The target was a Bet v I/Major latex protein domain-containing protein from malvids. Its binding site lay across the face of a β-sheet and the neighboring loops and helices, where hydrophobic side chains sat among charged ones.

Target sequence: MSSSLTGKMEGSVEIEAPAEAFHEMFLKRPHHISNACAHKVQGCDLHEGEFGKPGSIVCFRYFHDGKAKIAKDLVEAVDPKNNSFTLRLLEGDLLEEYKSFVATISASPKPNGKGSIVNWVFEYEKVHEGIGHPESLLEFLLGVSKDMGNHLTKP

The starting design was a 65-residue helical minibinder: MERRWLSESSFRSFREFQRRMDARTAGMSKEESEAAQREGAAAQERILRDPDVDHDAALEALFAQ

Co-folded model of the target and the binder:
């Protein structure tokens, strides 16, 4: 029986950059994301392994909801064919609200062949029923994705 | 490809710094709290980017001010 605290949330945003370019930047060069949106994401640090490799552990430093936050994430489910990978939360500010949190990030070409659709799926378990769903975080990460898309398409 | 390492010690110091910032700003208005939090985050970023500084000592010194 799934817990009543278990949730799933999904959202997408259109960007003008190619799907592979977005995927490569987020997966293999996450320490460059701050070049696109320094006021949202200040950095990403490698804690274990190598950037872009399954089993690596990365720490994102970001400013959300009026506070500096950090997420230590395990990189999983790297799927280059579908420009998709998963970040599994190991430690960080989100654990104050969620016992578990997994984000799947994917990018796919738009049907017309110009630009991409970036999709985020959150799967999580709340620490208690008074915790809200991560709507603000999803909106924040869709905004980061849009900023990355704009950055990747500038000359 | 540039690599940046974040040790367990530095990760713990970041978390502790943020807990102390939350306590310091708890009685502030929303606008004042966000400004203080953003200033603290910028100072923290400068410390974490400097590989030659003792991160724990530098972060502690920020709270002594």
């Amino acid at each position: 029986m799934s817990s009543s605290l278990t949730g799933k949330m999904e959202g997408s945003v259109e960007i003008e950059a190619p799907a592979e370019a977005f995927h490569e930047m987020f997966l293999k060069r996450p320490h460059h994301i701050s070049n696109a949106c320094a006021h949202k994401v200040q950095g990403c640090d490698l804690h274990e392994g190598e950037f872009g490799k399954p089993g690596s552990i990365v720490c994102f430093r970001y400013f959300h909801d009026g506070k500096a936050k950090i997420a230590k994430d395990l990189v999983e489910a790297v799927d280059p064919k579908n420009n998709s990978f998963t970040l599994r939360l190991l430690e960080g500010d989100l654990l104050e609200e969620y016992k578990s949190f997994v984000a799947t990030i994917s990018a796919s070409p738009k049907p017309n062949g110009k630009g991409s659709i970036v999709n985020w799926v959150f799967e999580y378990e709340k620490v208690h029923e008074g915790i809200g769903h991560p709507e603000s975080l999803l909106e924040f990460l869709l905004g980061v994705s849009k900023d990355m898309g704009n950055h990747l398409t500038k000359p | 490809m540039e690599r940046r390492w974040l040790s367990e010690s530095s990760f713990r110091s970041f978390r502790e710094f943020q807990r102390r910032m939350d306590a310091r700003t708890a009685g502030m208005s929303k606008e004042e709290s966000e400004a203080a939090q953003r200033e603290g985050a910028a100072a923290q970023e400068r410390i974490l980017r400097d590989p030659d500084v003792d991160h724990d000592a530098a972060l502690e010194a920020l709270f002594a001010q």

All structures and binding effects came from computed models of the interface, and none was measured.

The first step combined R15N and E45R and was predicted to destabilize the complex, so the starting design remained the running best. In the binder's first helix, R15 had formed a salt bridge with target E96, and in its second, E45 had formed one with target R61. The variant could not be placed reliably, perhaps because asparagine lacked the charge and reach for one pair while arginine made the other repulsive.

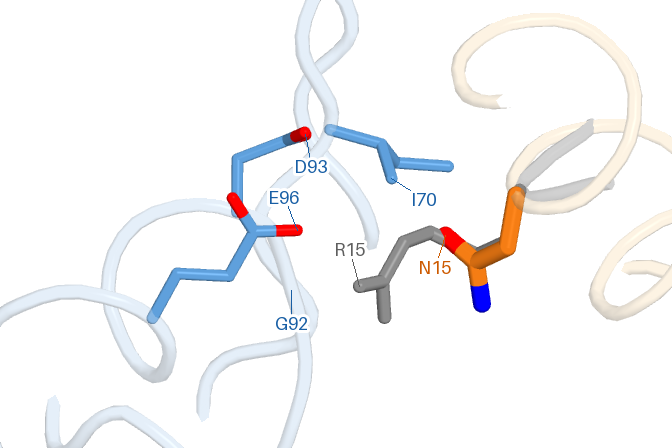
R15N, laid onto the earlier pose near target I70, G92, D93 and E96, with the old side chain gray, the new one orange and target residues blue. The close-ups each come from a single predicted structure, whose polar contacts are dashed; a bond that most other predictions lack is treated as absent in the text.

With M1W and R4T, the design was expected to be a much stronger binder and became the running best. In the binder's N-terminal loop, M1 had only grazed target H31, whereas the broad tryptophan ring lay against H31 and H32. T4 kept the backbone hydrogen bond to target L46 without holding a positive charge near target R61. Added packing, reduced repulsion or both could account for the gain.

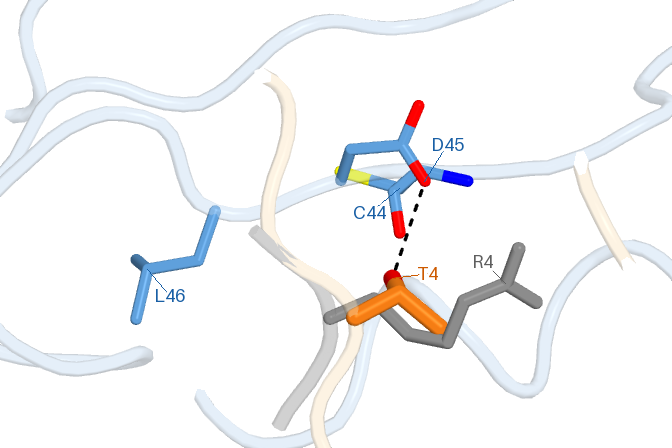
R4T beside target C44, D45 and L46.

W5E, L6M and D56E came next, were predicted to stabilize the complex and were carried forward. E5 gave up the tryptophan's packing against target L46 and H47. M6, like the leucine, rested against target D45 and C59 and made backbone hydrogen bonds to L46 and H47. Position 56, in the binder's third helix, stayed off the interface. Binder F14 gained contact with target A68, but the contacts did not clearly explain the improvement.

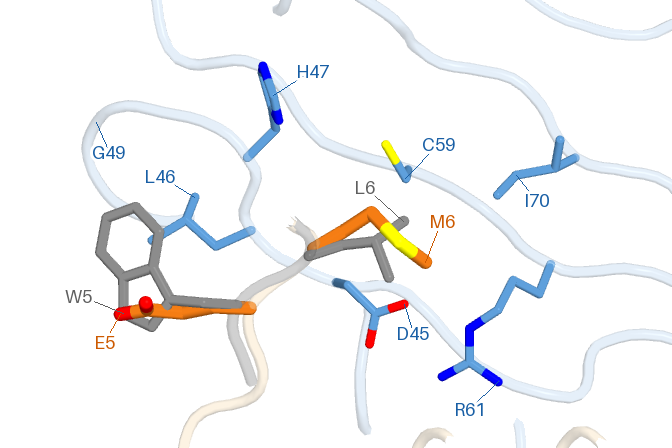
L6M and W5E with target D45, L46, H47, C59, R61 and I70.

R49N with A57E gave what was expected to be a weaker binder, and the pair was dropped. R49, in the binder's second helix, had hydrogen-bonded to the backbone of target Q42, a bond the shorter asparagine did not make. That loss may have outweighed removing a like charge near target R61. Position 57 was away from the target in both designs.

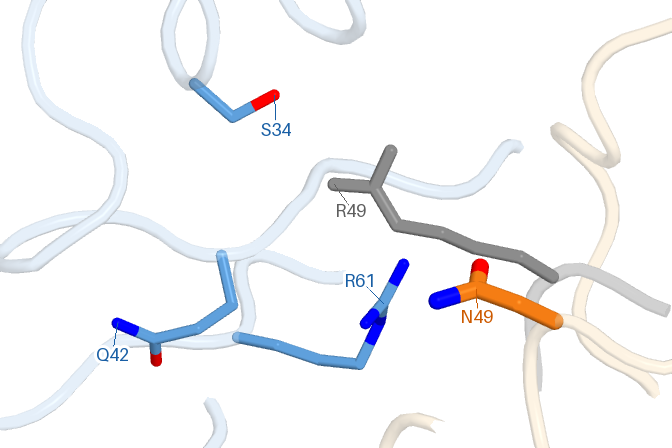
R49N near target S34, Q42 and R61.

The step that introduced W1V and Q18K was predicted to destabilize the complex and was not kept. The small valine lost the tryptophan's contacts with target H31 and H32. In the first helix, K18 traded packing against target A68 for a salt bridge with D93, but also came near the positive K67. The new ion pair apparently did not cover these costs.

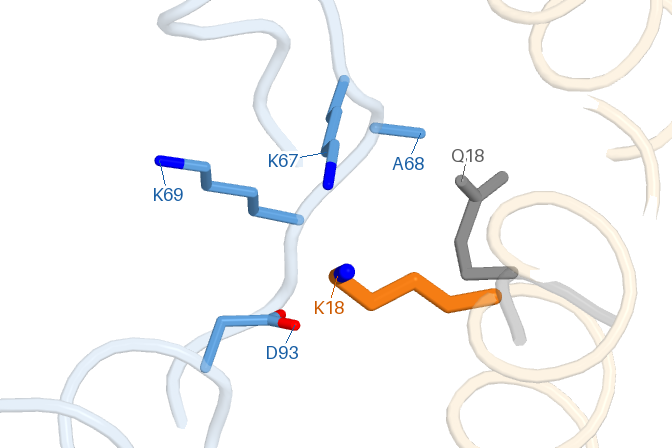
Q18K among target K67, A68, K69 and D93.

A variant carrying W1H, D22Y and R38F was expected to be a far weaker binder and was set aside. H1, although aromatic, found no lasting contact. Y22 hydrogen-bonded to target D93 and the A68 backbone but gave up the salt bridge to K67. In the second helix, F38 still lay against target F63 but could not replace arginine's hydrogen bond to the H39 backbone.

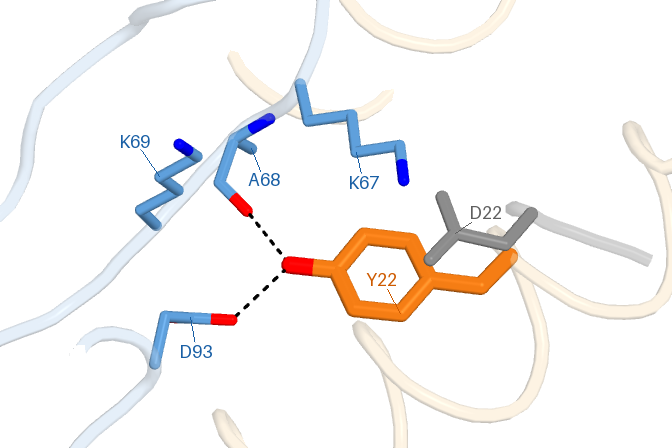
D22Y with target K67, A68, K69 and D93.

For W1E and M6L, the prediction was a less stable complex, leaving the running best unchanged. Glutamate lost the packing against the target histidines, and L6 retained only its contact with target D45, without C59 or the backbone bonds. Leucine had made those contacts earlier, so the loop may have loosened as a whole once the tryptophan was gone.

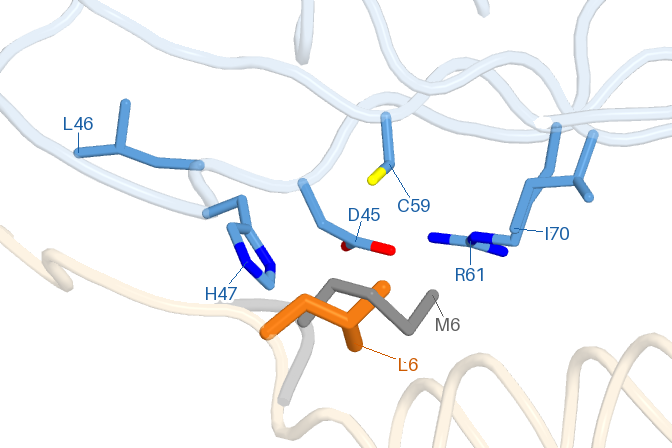
M6L beside target D45, L46, H47, C59, R61 and I70.

F14W, Q37S and L48K together were predicted to destabilize the complex severely and were discarded. Binder F14 had been nestled among target R61, A68, K69 and I70, while Q37 had rested against target F63 and K67. No dependable binding arrangement emerged. Tryptophan may have crowded its site, serine may have fallen short, and K48 would have put a positive charge near target R61.

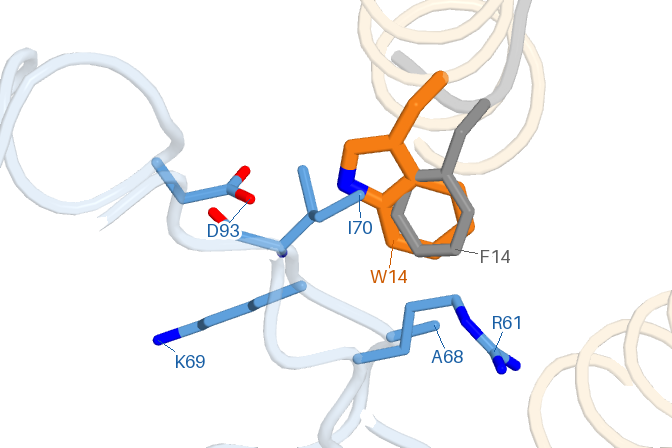
F14W, laid onto the earlier pose among target R61, A68, K69, I70 and D93.

A much weaker binder was expected from E2R, D22E and E45M, and these were not adopted. Binder E2 had only brushed target H31, and glutamate at 22 preserved the charge suited to target K67. Methionine at 45, however, could not form the salt bridge with target R61. That was a plausible cause, though the model's placement was too uncertain to show new contacts.

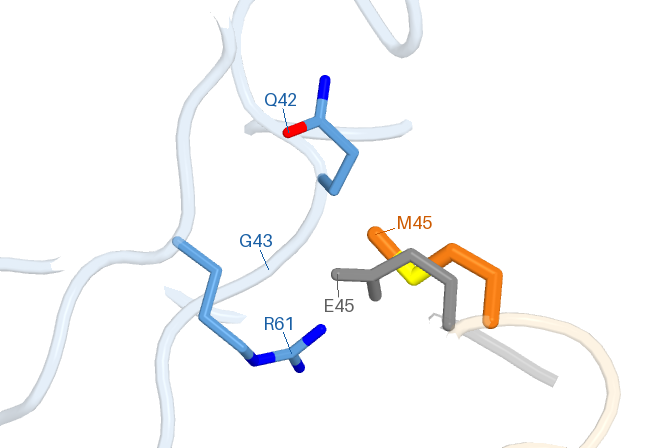
E45M, laid onto the earlier pose near target Q42, G43 and R61.

W1M, T4R and M6L returned three loop positions to their starting residues and were predicted to destabilize the complex greatly, so the running best stood. The variant had no trustworthy docked position. Removing the ring from target H31 and H32 while restoring a positive charge near R61 probably undid the loop's earlier gains.

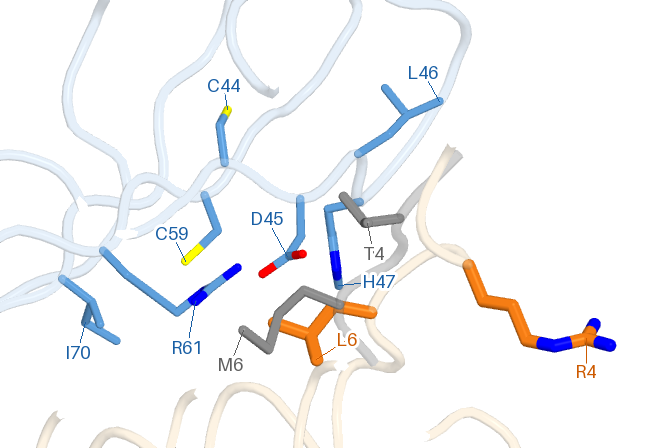
M6L and T4R with target C44, D45, L46, H47, C59, R61 and I70.

After E5D and F11L, the design was expected to be a far weaker binder and was abandoned. E5 had been peripheral, but F11, in the first helix, had sat against target C59, I70, K72 and E91. Leucine held none of these contacts, the binder shifted, and its M6 lost the backbone bond to target L46. This suggested that the aromatic ring helped set the binder's position.

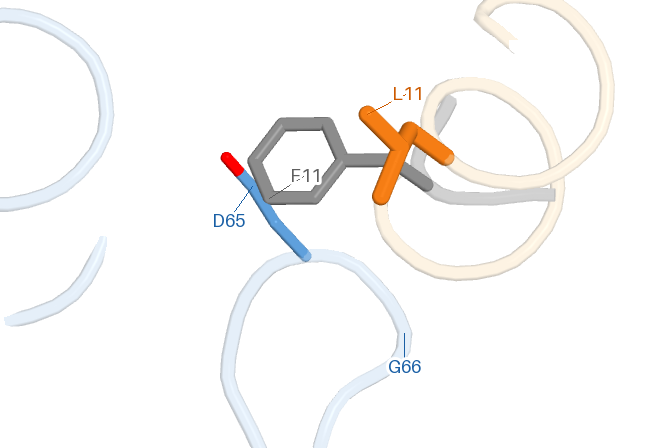
F11L, with the old binder laid onto the new pose, and target D65 and G66.

The combination of R15A, Q37W and R38M was predicted to be strongly destabilizing and went no further. Alanine removed the salt bridge to target E96, methionine could not donate arginine's hydrogen bond to the target H39 backbone, and tryptophan added bulk beside target F63 and K67. With the binder's placement unresolved, their separate effects were unknown.

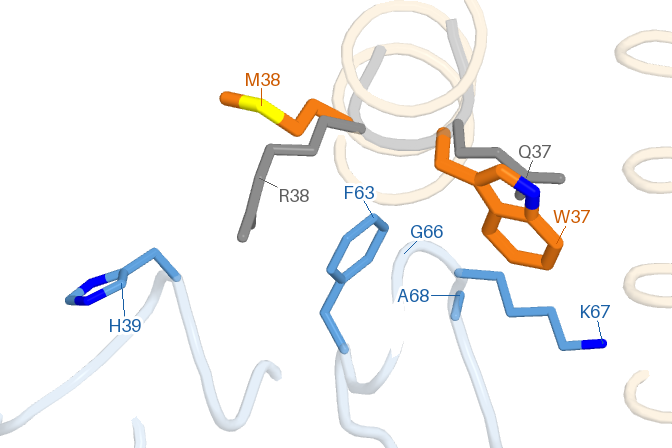
Q37W and R38M, laid onto the earlier pose by target H39, F63, G66, K67 and A68.

S9E, D22E and E60D yielded a design expected to be a stronger binder, and it became the running best. E22 kept the salt bridge with target K67, while positions 9 and 60 stayed clear of the target. Binder R15 switched from target E96 to D93, and Q37 gained a hydrogen bond to the target A68 backbone, although binder Q18 and A41 lost some packing. D22E was thus an unlikely sole cause of the earlier setback with E2R and E45M.

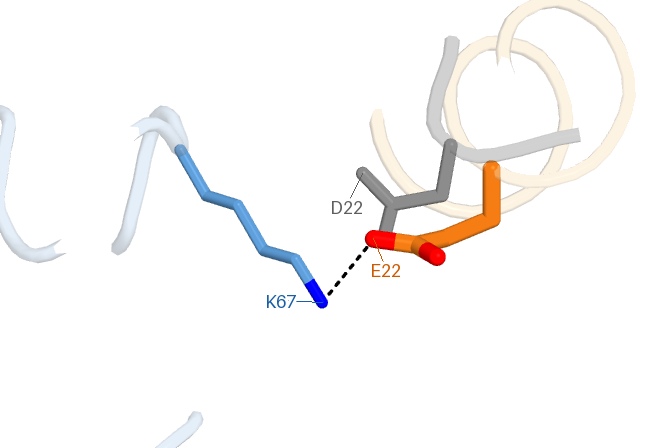
D22E and target K67.

Adding A41F and L48D to the second helix was predicted to destabilize the complex, and neither was retained. F41 reached target Q42, R61, Y62, F63 and A68, far more than alanine had. However, D48 gave up leucine's packing against target R61 and approached the negative D45, and binder E45 lost its salt bridge with R61. Disruption around that arginine seemed to outweigh the added surface.

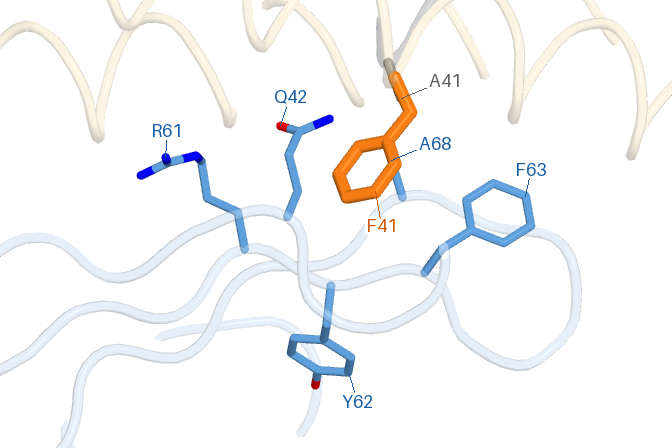
A41F against target Q42, R61, Y62, F63 and A68.

The T4Y and E22W variant was expected to be a much weaker binder and was rejected. T4 had touched target H31 and backbone-bonded to L46, and E22 had paired with target K67. No credible bound structure was obtained. Tyrosine may have been too large for the loop site, and tryptophan offered the lysine no countercharge.

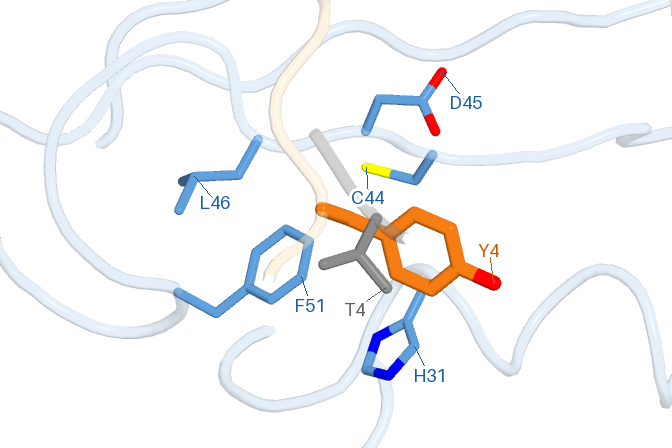
T4Y, laid onto the earlier pose near target H31, C44, D45, L46 and F51.

Substantial destabilization was predicted for R3F with F11M, so the running best was kept. Binder R3 had only skimmed target D45, which made the loss of the F11 ring from target C59, I70, K72 and E91 the likelier cause. The variant could not be positioned with confidence, and flexible methionine seemed no better a substitute than leucine.

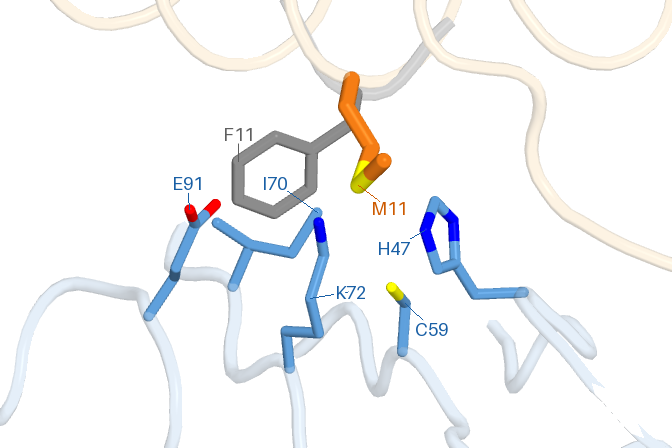
F11M, laid onto the earlier pose among target H47, C59, I70, K72 and E91.

Q44M and V53A were predicted to stabilize the complex and entered the running best. Neither position, one in the second helix and one in the following loop, held a persistent target contact before or after. Binder E45 gained packing against target R61, so the effect may have been indirect, but the contacts left it largely unexplained.

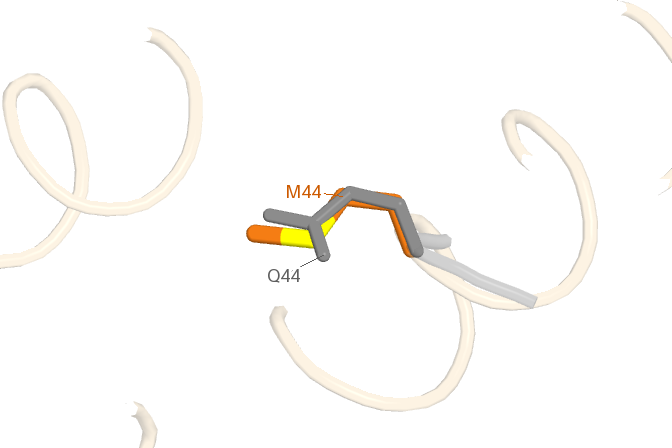
Q44M, with no target residue close enough to be drawn.

With F11Y, Q18K and R38K, the design was expected to be a weaker binder and was passed over. Y11 kept the ring's contacts, added target H47 and hydrogen-bonded to target E91. K18 turned a hydrogen bond with target D93 into a salt bridge, but binder R15 lost its own bridge to D93, possibly through competition. K38 stayed against target F63 without bonding to the H39 backbone.

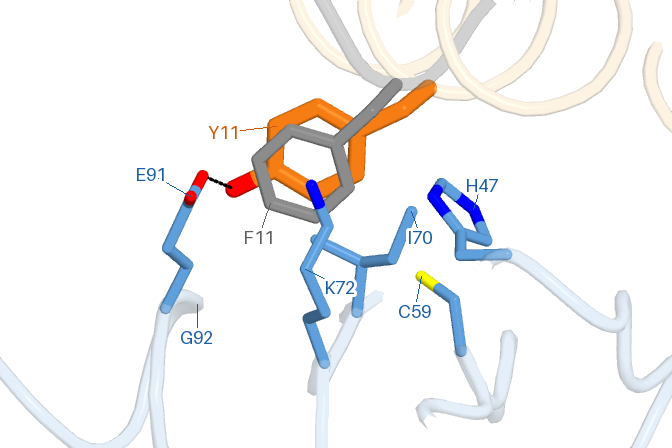
F11Y with target H47, C59, I70, K72, E91 and G92.

Q18M, R38L and L48A were predicted to destabilize the complex sharply and were left out. The first two removed side chains that had hydrogen-bonded to target A68, D93 and H39, and alanine was probably too short to pack against target R61. The model could not settle on a binding mode, consistent with these polar groups helping to orient the helices.

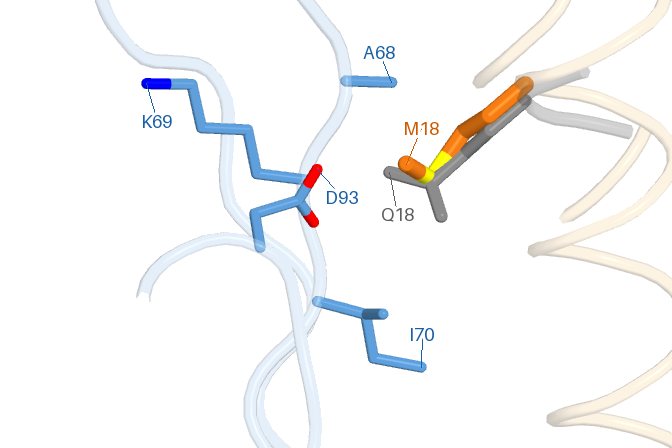
Q18M, laid onto the earlier pose near target A68, K69, I70 and D93.

The best design overall carried M1W, R4T, W5E, L6M, S9E, D22E, Q44M, V53A, D56E and E60D. It had a confidently modelled interface and was expected to be a much stronger binder than the start: WERTEMSEESFRSFREFQRRMEARTAGMSKEESEAAQREGAAAMERILRDPDADHEAALDALFAQ

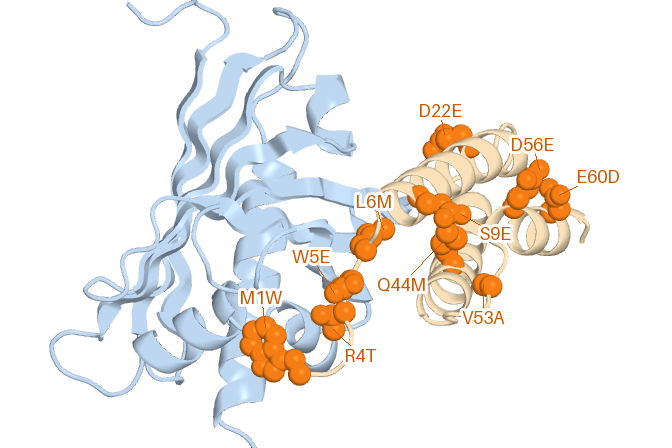
The final complex, with the target pale blue, the binder pale orange and side chains that differ from the start as orange spheres.

Because mutations always came in groups, the preferences at single positions remained inferences. In the binder's N-terminal loop, the predictions favored tryptophan at 1, which ended up against target K28, R29, H31 and F51, a small neutral residue at 4, and methionine at 6 over target C59, with backbone bonds to L46 and H47. At the center they favored phenylalanines at 11 and 14, flanking target I70.

Around that core, the predictions favored acids at binder positions 22 and 45 for target K67 and R61, arginine at 15 for target D93, and arginine at 38 for the target H39 backbone. Glutamines at 18 and 37 suited the target A68 backbone, and leucine at 48 suited the side of target R61. The changes to avoid were removing the ring at 1 or 11, placing positive charge near target R61, putting lysine at 18, and trading these polar partners for hydrophobic bulk.